The surface that the binder covers is mostly nonpolar, with charges around it. A loop rich in alanine and proline runs into a long helix that carries both acidic and basic residues, and glycine-rich and acidic loops lie nearby. It belongs to a polyketide cyclase / dehydrase and lipid transport protein from Microbacteriaceae, and the sequence shown may be only one domain of it. The binder is a small helical protein of 90 residues.

Target sequence: MIEIARVTRTSTAPGSRFFERWCDLPSHPEWAPSMEYFVLDGPFALGATGRSRAVGGAETRFTVTRVGPGWSYADTTDLDGASLTVLHEAVDGEHGTTVTLTGLLDGDPAAVPGEALRVAFERDLESLTALLESVSPA
Starting binder sequence: MSLREKIEEFEERSRPRDFFRSEEGAKALLEFARQTANLLARRAAQGKDTREAREAFRKIKERAEESGREKLVRRFNFHYRFVIFLSAFN

Two binder helices do the work. From helix 2, R34, A37, N38 and A41 lie along the target's A110, P113, E115 and A116. From helix 4, R74 and R75 pair with the acidic D80 and D108, H79 meets the loop from A110 to P113, and F82 and F85 press on the target helix around A116 and A120.

Structures and outcomes here are computed, not measured: each effect comes from comparing how a structure prediction model rates the interfaces of two designs. Every design below changes the best design so far, and replaces it only if it is expected to help.

The first design makes one swap, E to K at position 62 in helix 3. It is expected to help, so K62 is carried forward. Neither side chain steadily touches the target. The one new contact is elsewhere, where the binder's R42 now rests against the target's E115. The contacts don't explain why a distant charge reversal should matter.

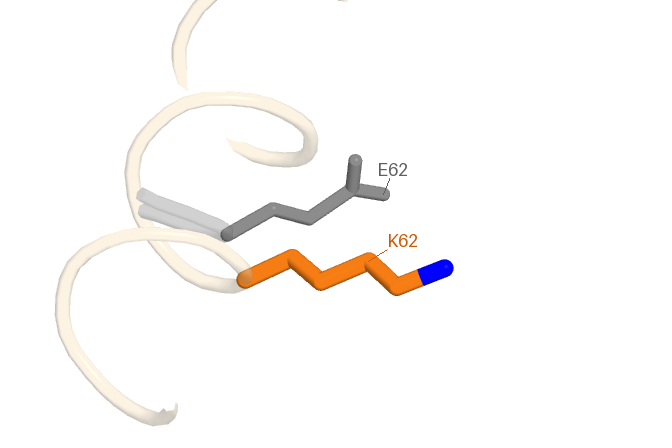
Close-up of E to K at position 62, with the old side chain gray, the new one orange and target residues blue where near enough to draw, which none is here. Here and below, any dashes link polar atoms that lie close in one sampled model; only those that persist from model to model count as bonds in the text.

Next comes R to K at position 74, in helix 4. This swap is expected to hurt, and R74 stays. R74 forms a salt bridge with the target's D80; K74 loses it and only grazes E59 and T60. Both side chains are positive, so charge alone is probably not enough here.

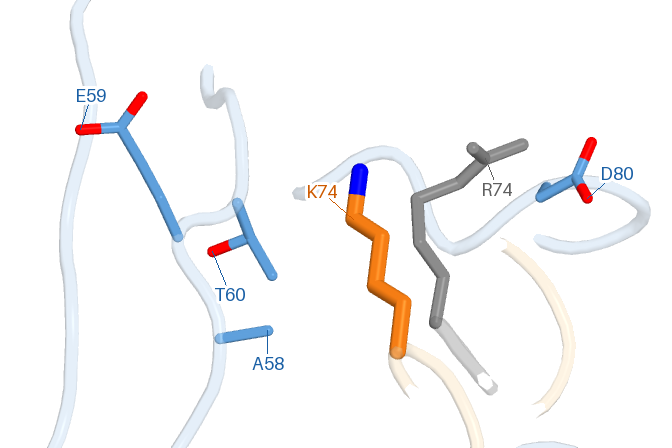
Close-up of R to K at position 74, near the target's A58, E59, T60 and D80.

The next swap is H to Y at position 79, also in helix 4. The prediction is that it hurts, so H79 remains. H79 hydrogen-bonds to the backbone of the target's A110 and lies against A111 and P113. With Y79 the model no longer places the binder with confidence, so its new contacts can't be read. The larger ring may be too bulky for this spot.

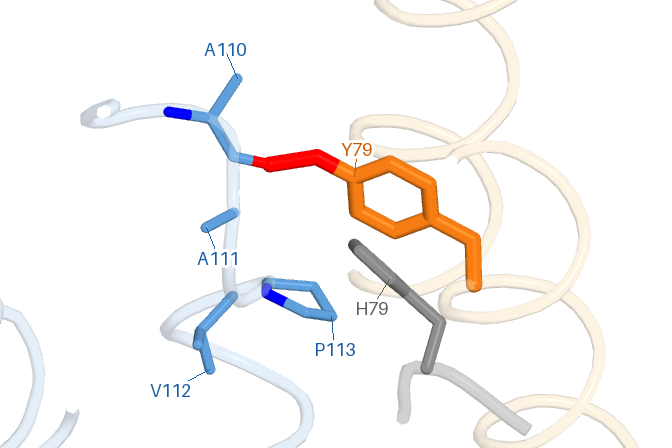
Close-up of H to Y at position 79, near the target's A110, A111, V112 and P113.

At position 82 in helix 4, the swap is F to A. It is expected to hurt badly and is dropped. F82 covers the target's P113, A116, L117 and A120, a nonpolar stretch. Alanine is far smaller and probably leaves much of that surface uncovered, and the predicted complex is no longer well defined.

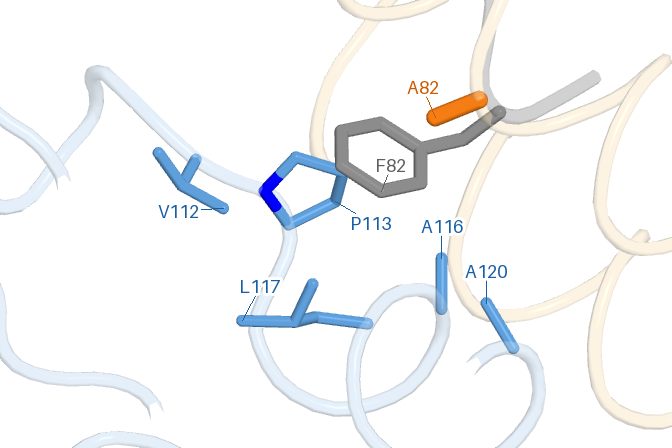
Close-up of F to A at position 82, laid onto the earlier design's pose, near the target's V112, P113, A116, L117 and A120.

Four swaps arrive together in the next design: R to S at position 34, A to K at position 45, F to L at position 78 and Y to W at position 80. Together they are expected to hurt, and none is kept. In the best design so far, R34 touches A110 and P113, F78 touches L79 and V112, Y80 touches G56, and A45 lies loosely near R123. The new placement is too uncertain to read. K45 would bring a positive charge towards the target's R123, a possible problem, but the swaps can't be judged separately.

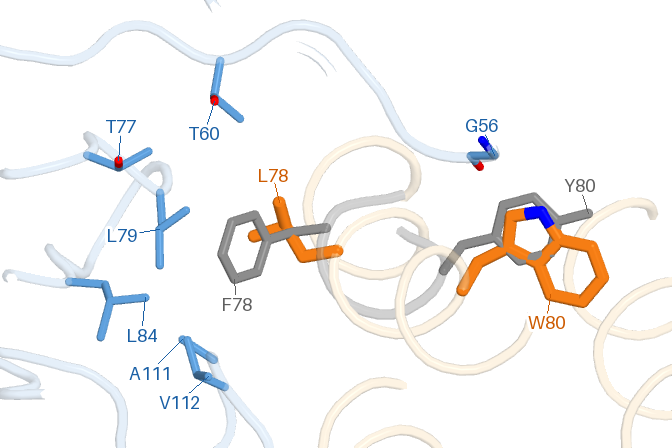
Close-up of F to L at position 78 and Y to W at position 80, near the target's G56, T60, L79 and V112.

Another group follows: R to Y at position 34, R to K at position 74, R to M at position 75 and F to Y at position 89. This design is expected to hurt badly, and the best design so far stands. There, R74 and R75 hold D80 and D108 by salt bridges, R34 covers A110 and P113, and F89 covers P33 and R123. M75 has no charge to offer D108, which may contribute, though the model gives no dependable new contacts and no swap can be singled out.

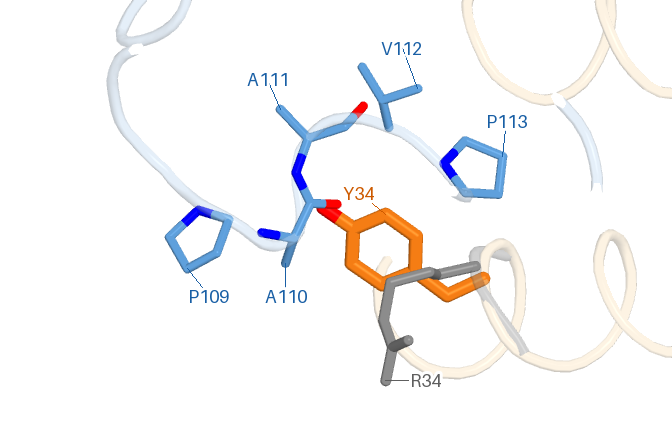
Close-up of R to Y at position 34, laid onto the earlier design's pose, near the target's P109, A110, A111, V112 and P113.

In helix 2, the next swap is R to Y at position 42. It too is expected to hurt, so R42 stays. R42 lies against the target's E115, where a positive charge suits a negative one. Tyrosine is neutral and can't offer that attraction, a likely reason for the loss, although the position of Y42 itself is not reliable.

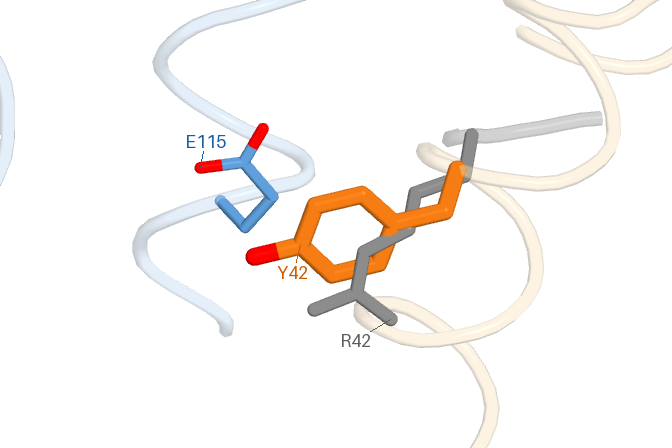
Close-up of R to Y at position 42, near the target's E115.

The next design combines I to L at position 7, D to E at position 18, R to L at position 42 and F to L at position 89. The set is expected to hurt badly and is set aside. I7 and D18 have no steady contact with the target, while R42 meets E115 and F89 meets P33 and R123. L42 gives up the positive charge facing E115, which may be part of the trouble. With the pose unclear, the shares of the four swaps remain unknown.

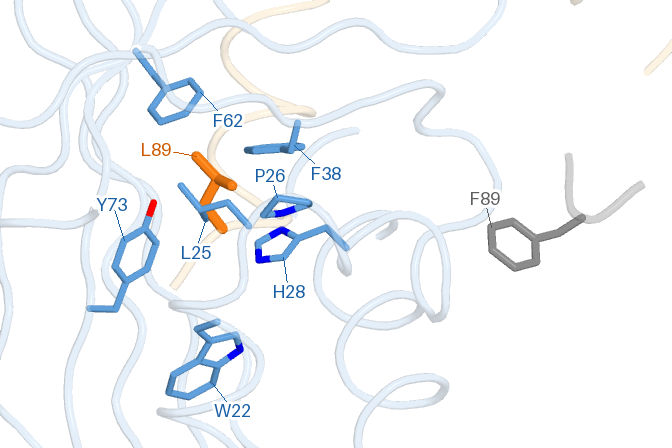
Close-up of F to L at position 89, laid onto the earlier design's pose, near the target's W22, L25, F38, F62 and Y73.

Position 79 returns with H to L. This swap is expected to help a great deal, and L79 is carried forward. It gives up the hydrogen bond to A110's backbone and settles on V112 and P113 instead. A compact, nonpolar side chain probably suits that nonpolar loop. Around it, R81 gains a hydrogen bond with S34, and F85 and F89 reach V119, while A41 loses V119 and I84 loses V55 and G56.

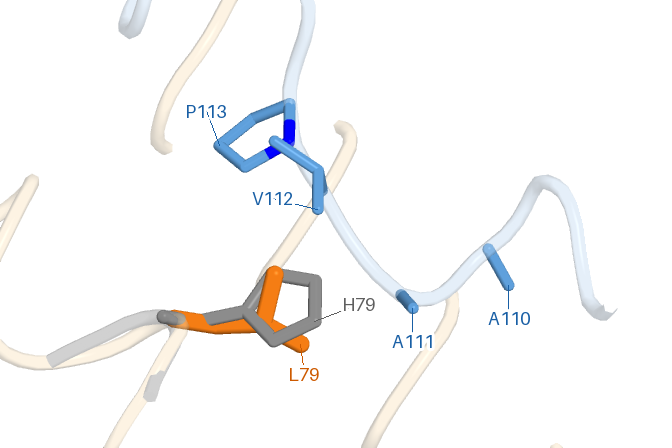
Close-up of H to L at position 79, near the target's A110, A111, V112 and P113.

In helix 4, R to S at position 81 is the next swap. It is expected neither to help nor to hurt noticeably, so R81 stays in the best design so far. S81 keeps the contact with the target's A54 but loses the hydrogen bond with S34, and F78 and Y80 lose V112 and G56. A long, charged side chain seems dispensable here.

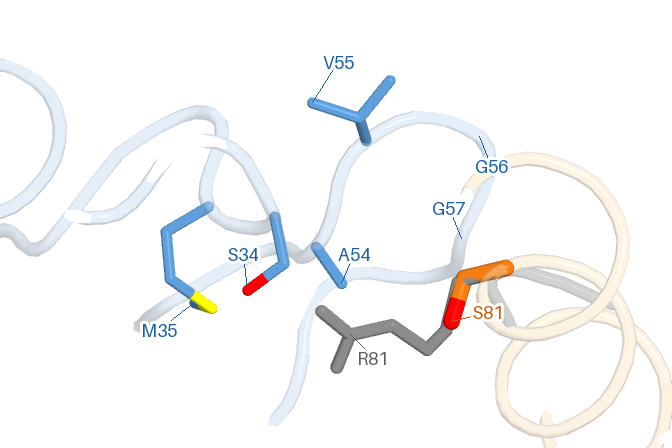
Close-up of R to S at position 81, near the target's S34, M35, A54, V55, G56 and G57.

The swap R to V at position 42 comes next. It is expected to hurt badly, and R42 is retained. R42 now forms a salt bridge with the target's E115, whereas V42 is short and uncharged and makes no steady contact. Losing that charge pairing is the likely reason. R81 also loses its hydrogen bond with S34.

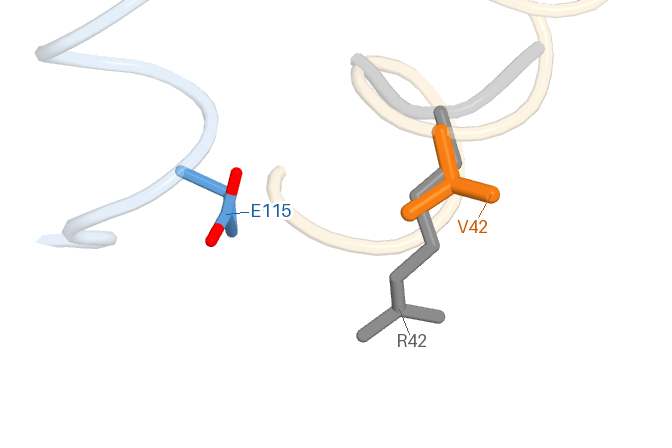
Close-up of R to V at position 42, near the target's E115.

A further group has A to S at position 37, A to V at position 41, R to Y at position 75 and R to M at position 81. Its swaps are jointly expected to hurt badly, and none is kept. A37 sits on P113, A41 on E115 and A116, R75 pairs with D108 and touches D80, and R81 reaches S34 and A54. Y75 lacks the charge that answers D108, a plausible cost, but the poorly defined pose doesn't show which swap matters most.

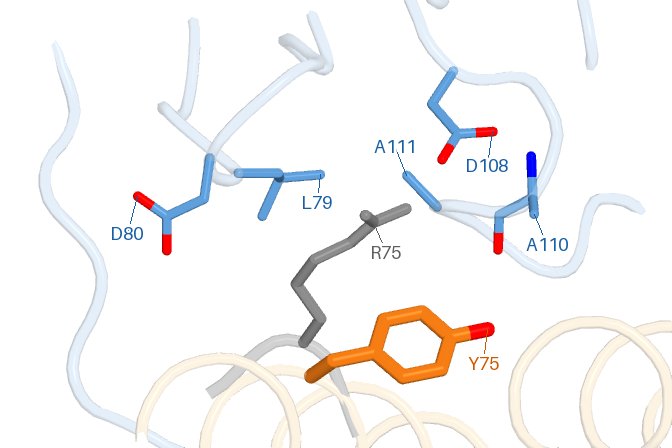
Close-up of R to Y at position 75, laid onto the earlier design's pose, near the target's L79, D80, D108, A110 and A111.

Now A to S at position 37, in helix 2, is made by itself. A large loss is predicted: the swap is expected to hurt badly, and A37 stays. Yet S37 still touches P113, R74 and I84 gain contacts with D80 and G56, and only R81's hydrogen bond with S34 disappears. These contacts don't account for so large an effect; a polar group against nonpolar P113 may be part of it.

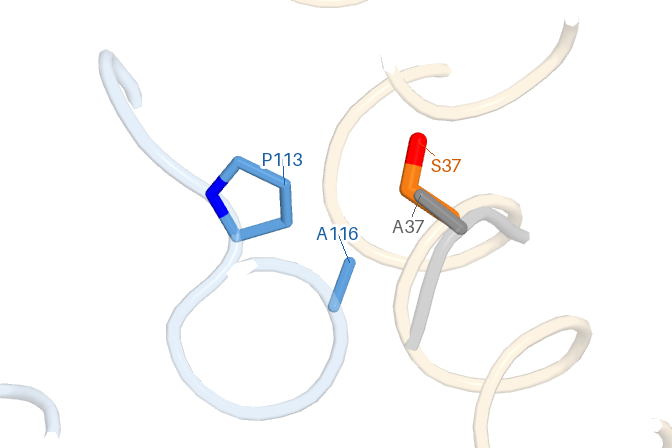
Close-up of A to S at position 37, near the target's P113 and A116.

The next design brings R to N at position 34, A to E at position 45, R to S at position 81 and F to L at position 89. Together they are expected to help, and all four are carried forward. N34 still touches A110 and P113 and adds hydrogen bonds to the backbone of A110 and V112. E45 forms a salt bridge with the target's R118 and touches V119, though it lies near the like-charged E122. S81 only skims the loop from A54 to G57, and L89 moves from V119 to R123. The new polar and charged pairings may explain the gain, but it belongs to the group.

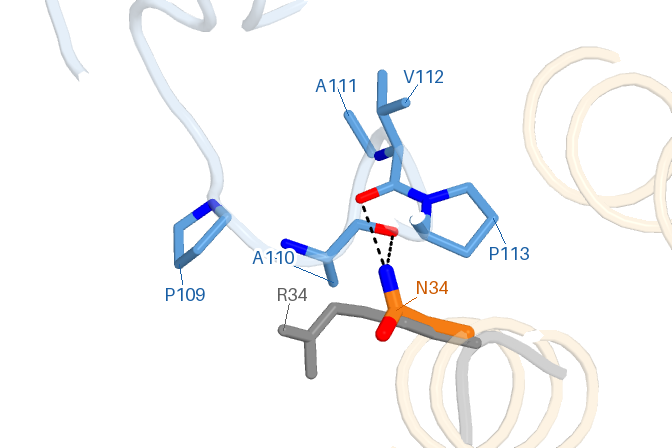
Close-up of R to N at position 34, near the target's P109, A110, A111, V112 and P113.

Helices 2 and 4 both change in the following design: R to K at position 42, R to E at position 74, F to N at position 82 and L to A at position 89. The combination is expected to hurt badly, so the best design so far is unchanged. K42 touches E115 without the salt bridge, E74 loses D80, and N82 barely meets P113 and A116. A89 still reaches R123. E74 puts a negative charge where the target is already negative, a likely penalty, but the swaps can't be weighed one by one.

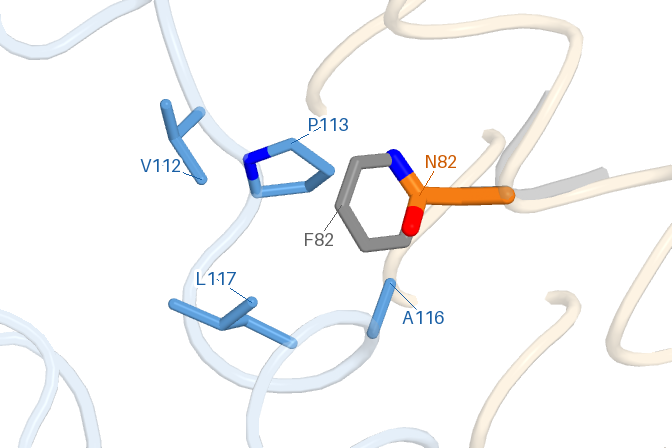
Close-up of F to N at position 82, near the target's V112, P113, A116 and L117.

F to Y at position 78 is the next swap, in helix 4. It is expected to make next to no difference, and F78 stays. Both side chains rest on the target's L79. They share an aromatic ring, which probably explains why the added hydroxyl changes so little.

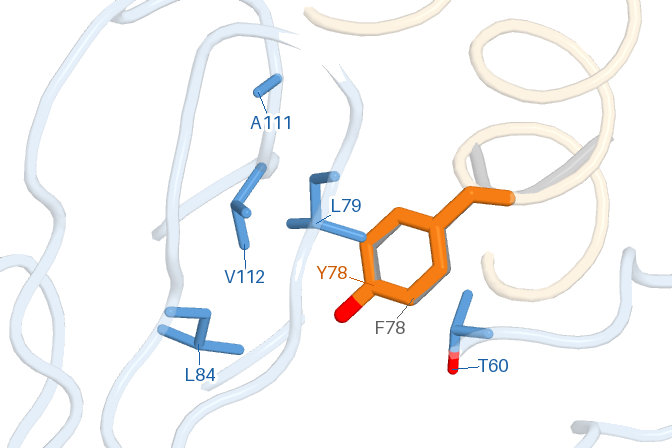
Close-up of F to Y at position 78, near the target's T60, L79, L84, A111 and V112.

Another design combines A to S at position 37, E to F at position 45, N to Y at position 77 and F to R at position 85. It is expected to hurt badly and goes no further. S37 keeps P113 and Y77 keeps G57 while adding A58, but F45 loses the salt bridge with R118, and R85 holds only S34, having lost V119, A120 and R123. R85 also points a positive charge into a region with the target's own R123, which may be unfavorable. S37 was expected to hurt by itself in an earlier design; the other shares are unknown.

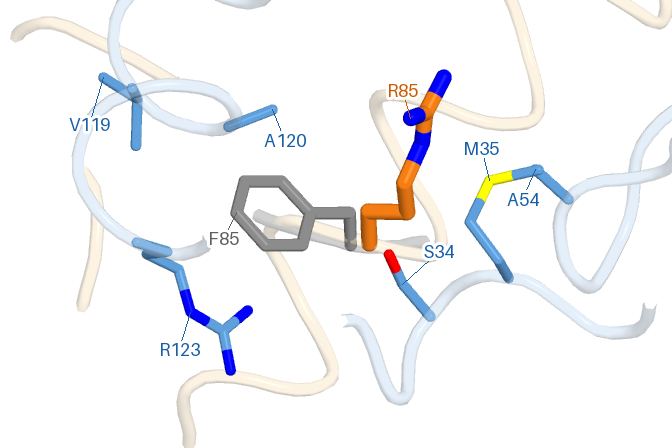
Close-up of F to R at position 85, near the target's S34, A54, V119, A120 and R123.

In helix 2, the swap is now N to H at position 38. It is expected to hurt, so N38 remains. N38 hydrogen-bonds to the backbone of the target's E115 and A116. H38 bonds to G114's backbone instead, while still touching P113 and E115. The larger ring may fit less well than the compact asparagine.

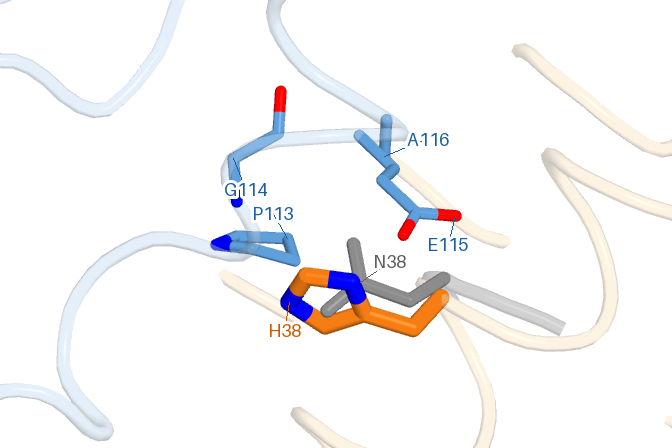
Close-up of N to H at position 38, near the target's P113, G114, E115 and A116.

The last design carries N to Q at position 34, N to D at position 38, S to R at position 81 and L to F at position 89. As a set they are expected to hurt badly, and the best design so far stands. Q34 bonds to the backbone of P109 and V112 rather than A110 and V112, D38 keeps N38's contacts, R81 regains A54, and F89 adds V119. Meanwhile R42 loses E115 altogether. D38 adds a negative charge beside E115, a possible cause, but the swaps were not separated.

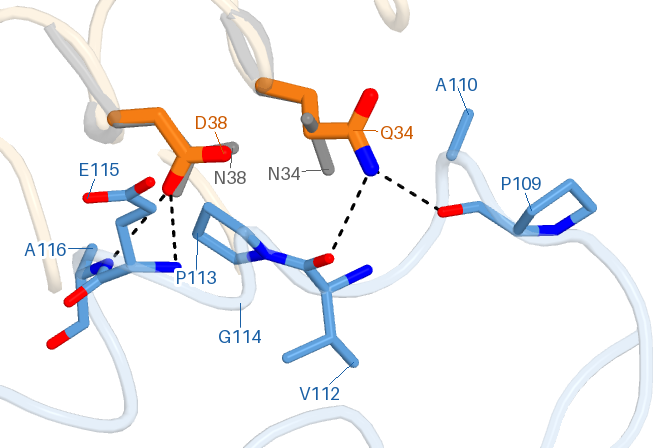
Close-up of N to Q at position 34 and N to D at position 38, near the target's A110, V112, P113, E115 and A116.

The overall best is therefore the design with N34, E45, K62, L79, S81 and L89, which is expected to be far better than the start.

Final binder sequence: MSLREKIEEFEERSRPRDFFRSEEGAKALLEFANQTANLLARRAEQGKDTREAREAFRKIKKRAEESGREKLVRRFNFLYSFVIFLSALN

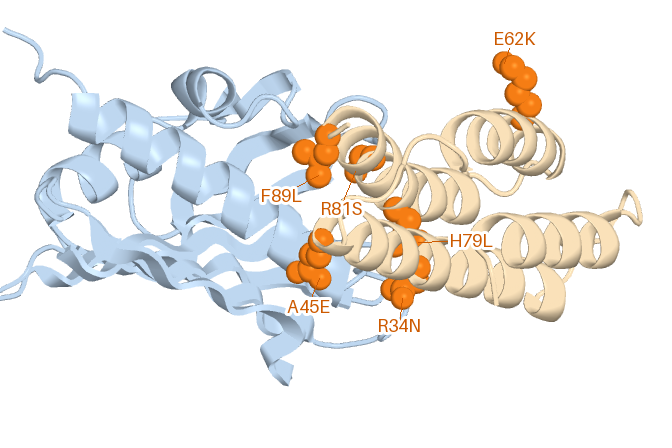
The whole final complex, with the target pale blue, the binder pale orange and the side chains that differ from the start as orange spheres.

For this target, the predictions favor a nonpolar center held in place by well-matched charges. Position 79 wants a compact nonpolar side chain against V112 and P113: leucine does far better than histidine, and tyrosine does worse. Position 82 wants a large aromatic one over P113, A116 and L117, since alanine is costly by itself and asparagine appears only in a losing group. Position 78 accepts phenylalanine or tyrosine. Position 37 should stay alanine, even though the contacts don't show why serine costs so much.

Among the polar positions, 42 wants arginine facing E115, and 74 wants arginine facing D80, where even lysine falls short. Arginine at 75 opposite D108 looks valuable too, but its replacements were tried only in groups. Asparagine suits 38, where histidine is worse. Asparagine at 34 and glutamate at 45, facing R118, came in with a helpful group, so their separate worth is unproven, as is that of leucine at 89. Position 81 is tolerant, with serine about as good as arginine when swapped singly. The things to avoid are shrinking F82, placing polar groups against P113 at position 37, and removing the positive charges that face E115, D80 and D108. Whether any of these designs really binds remains to be tested.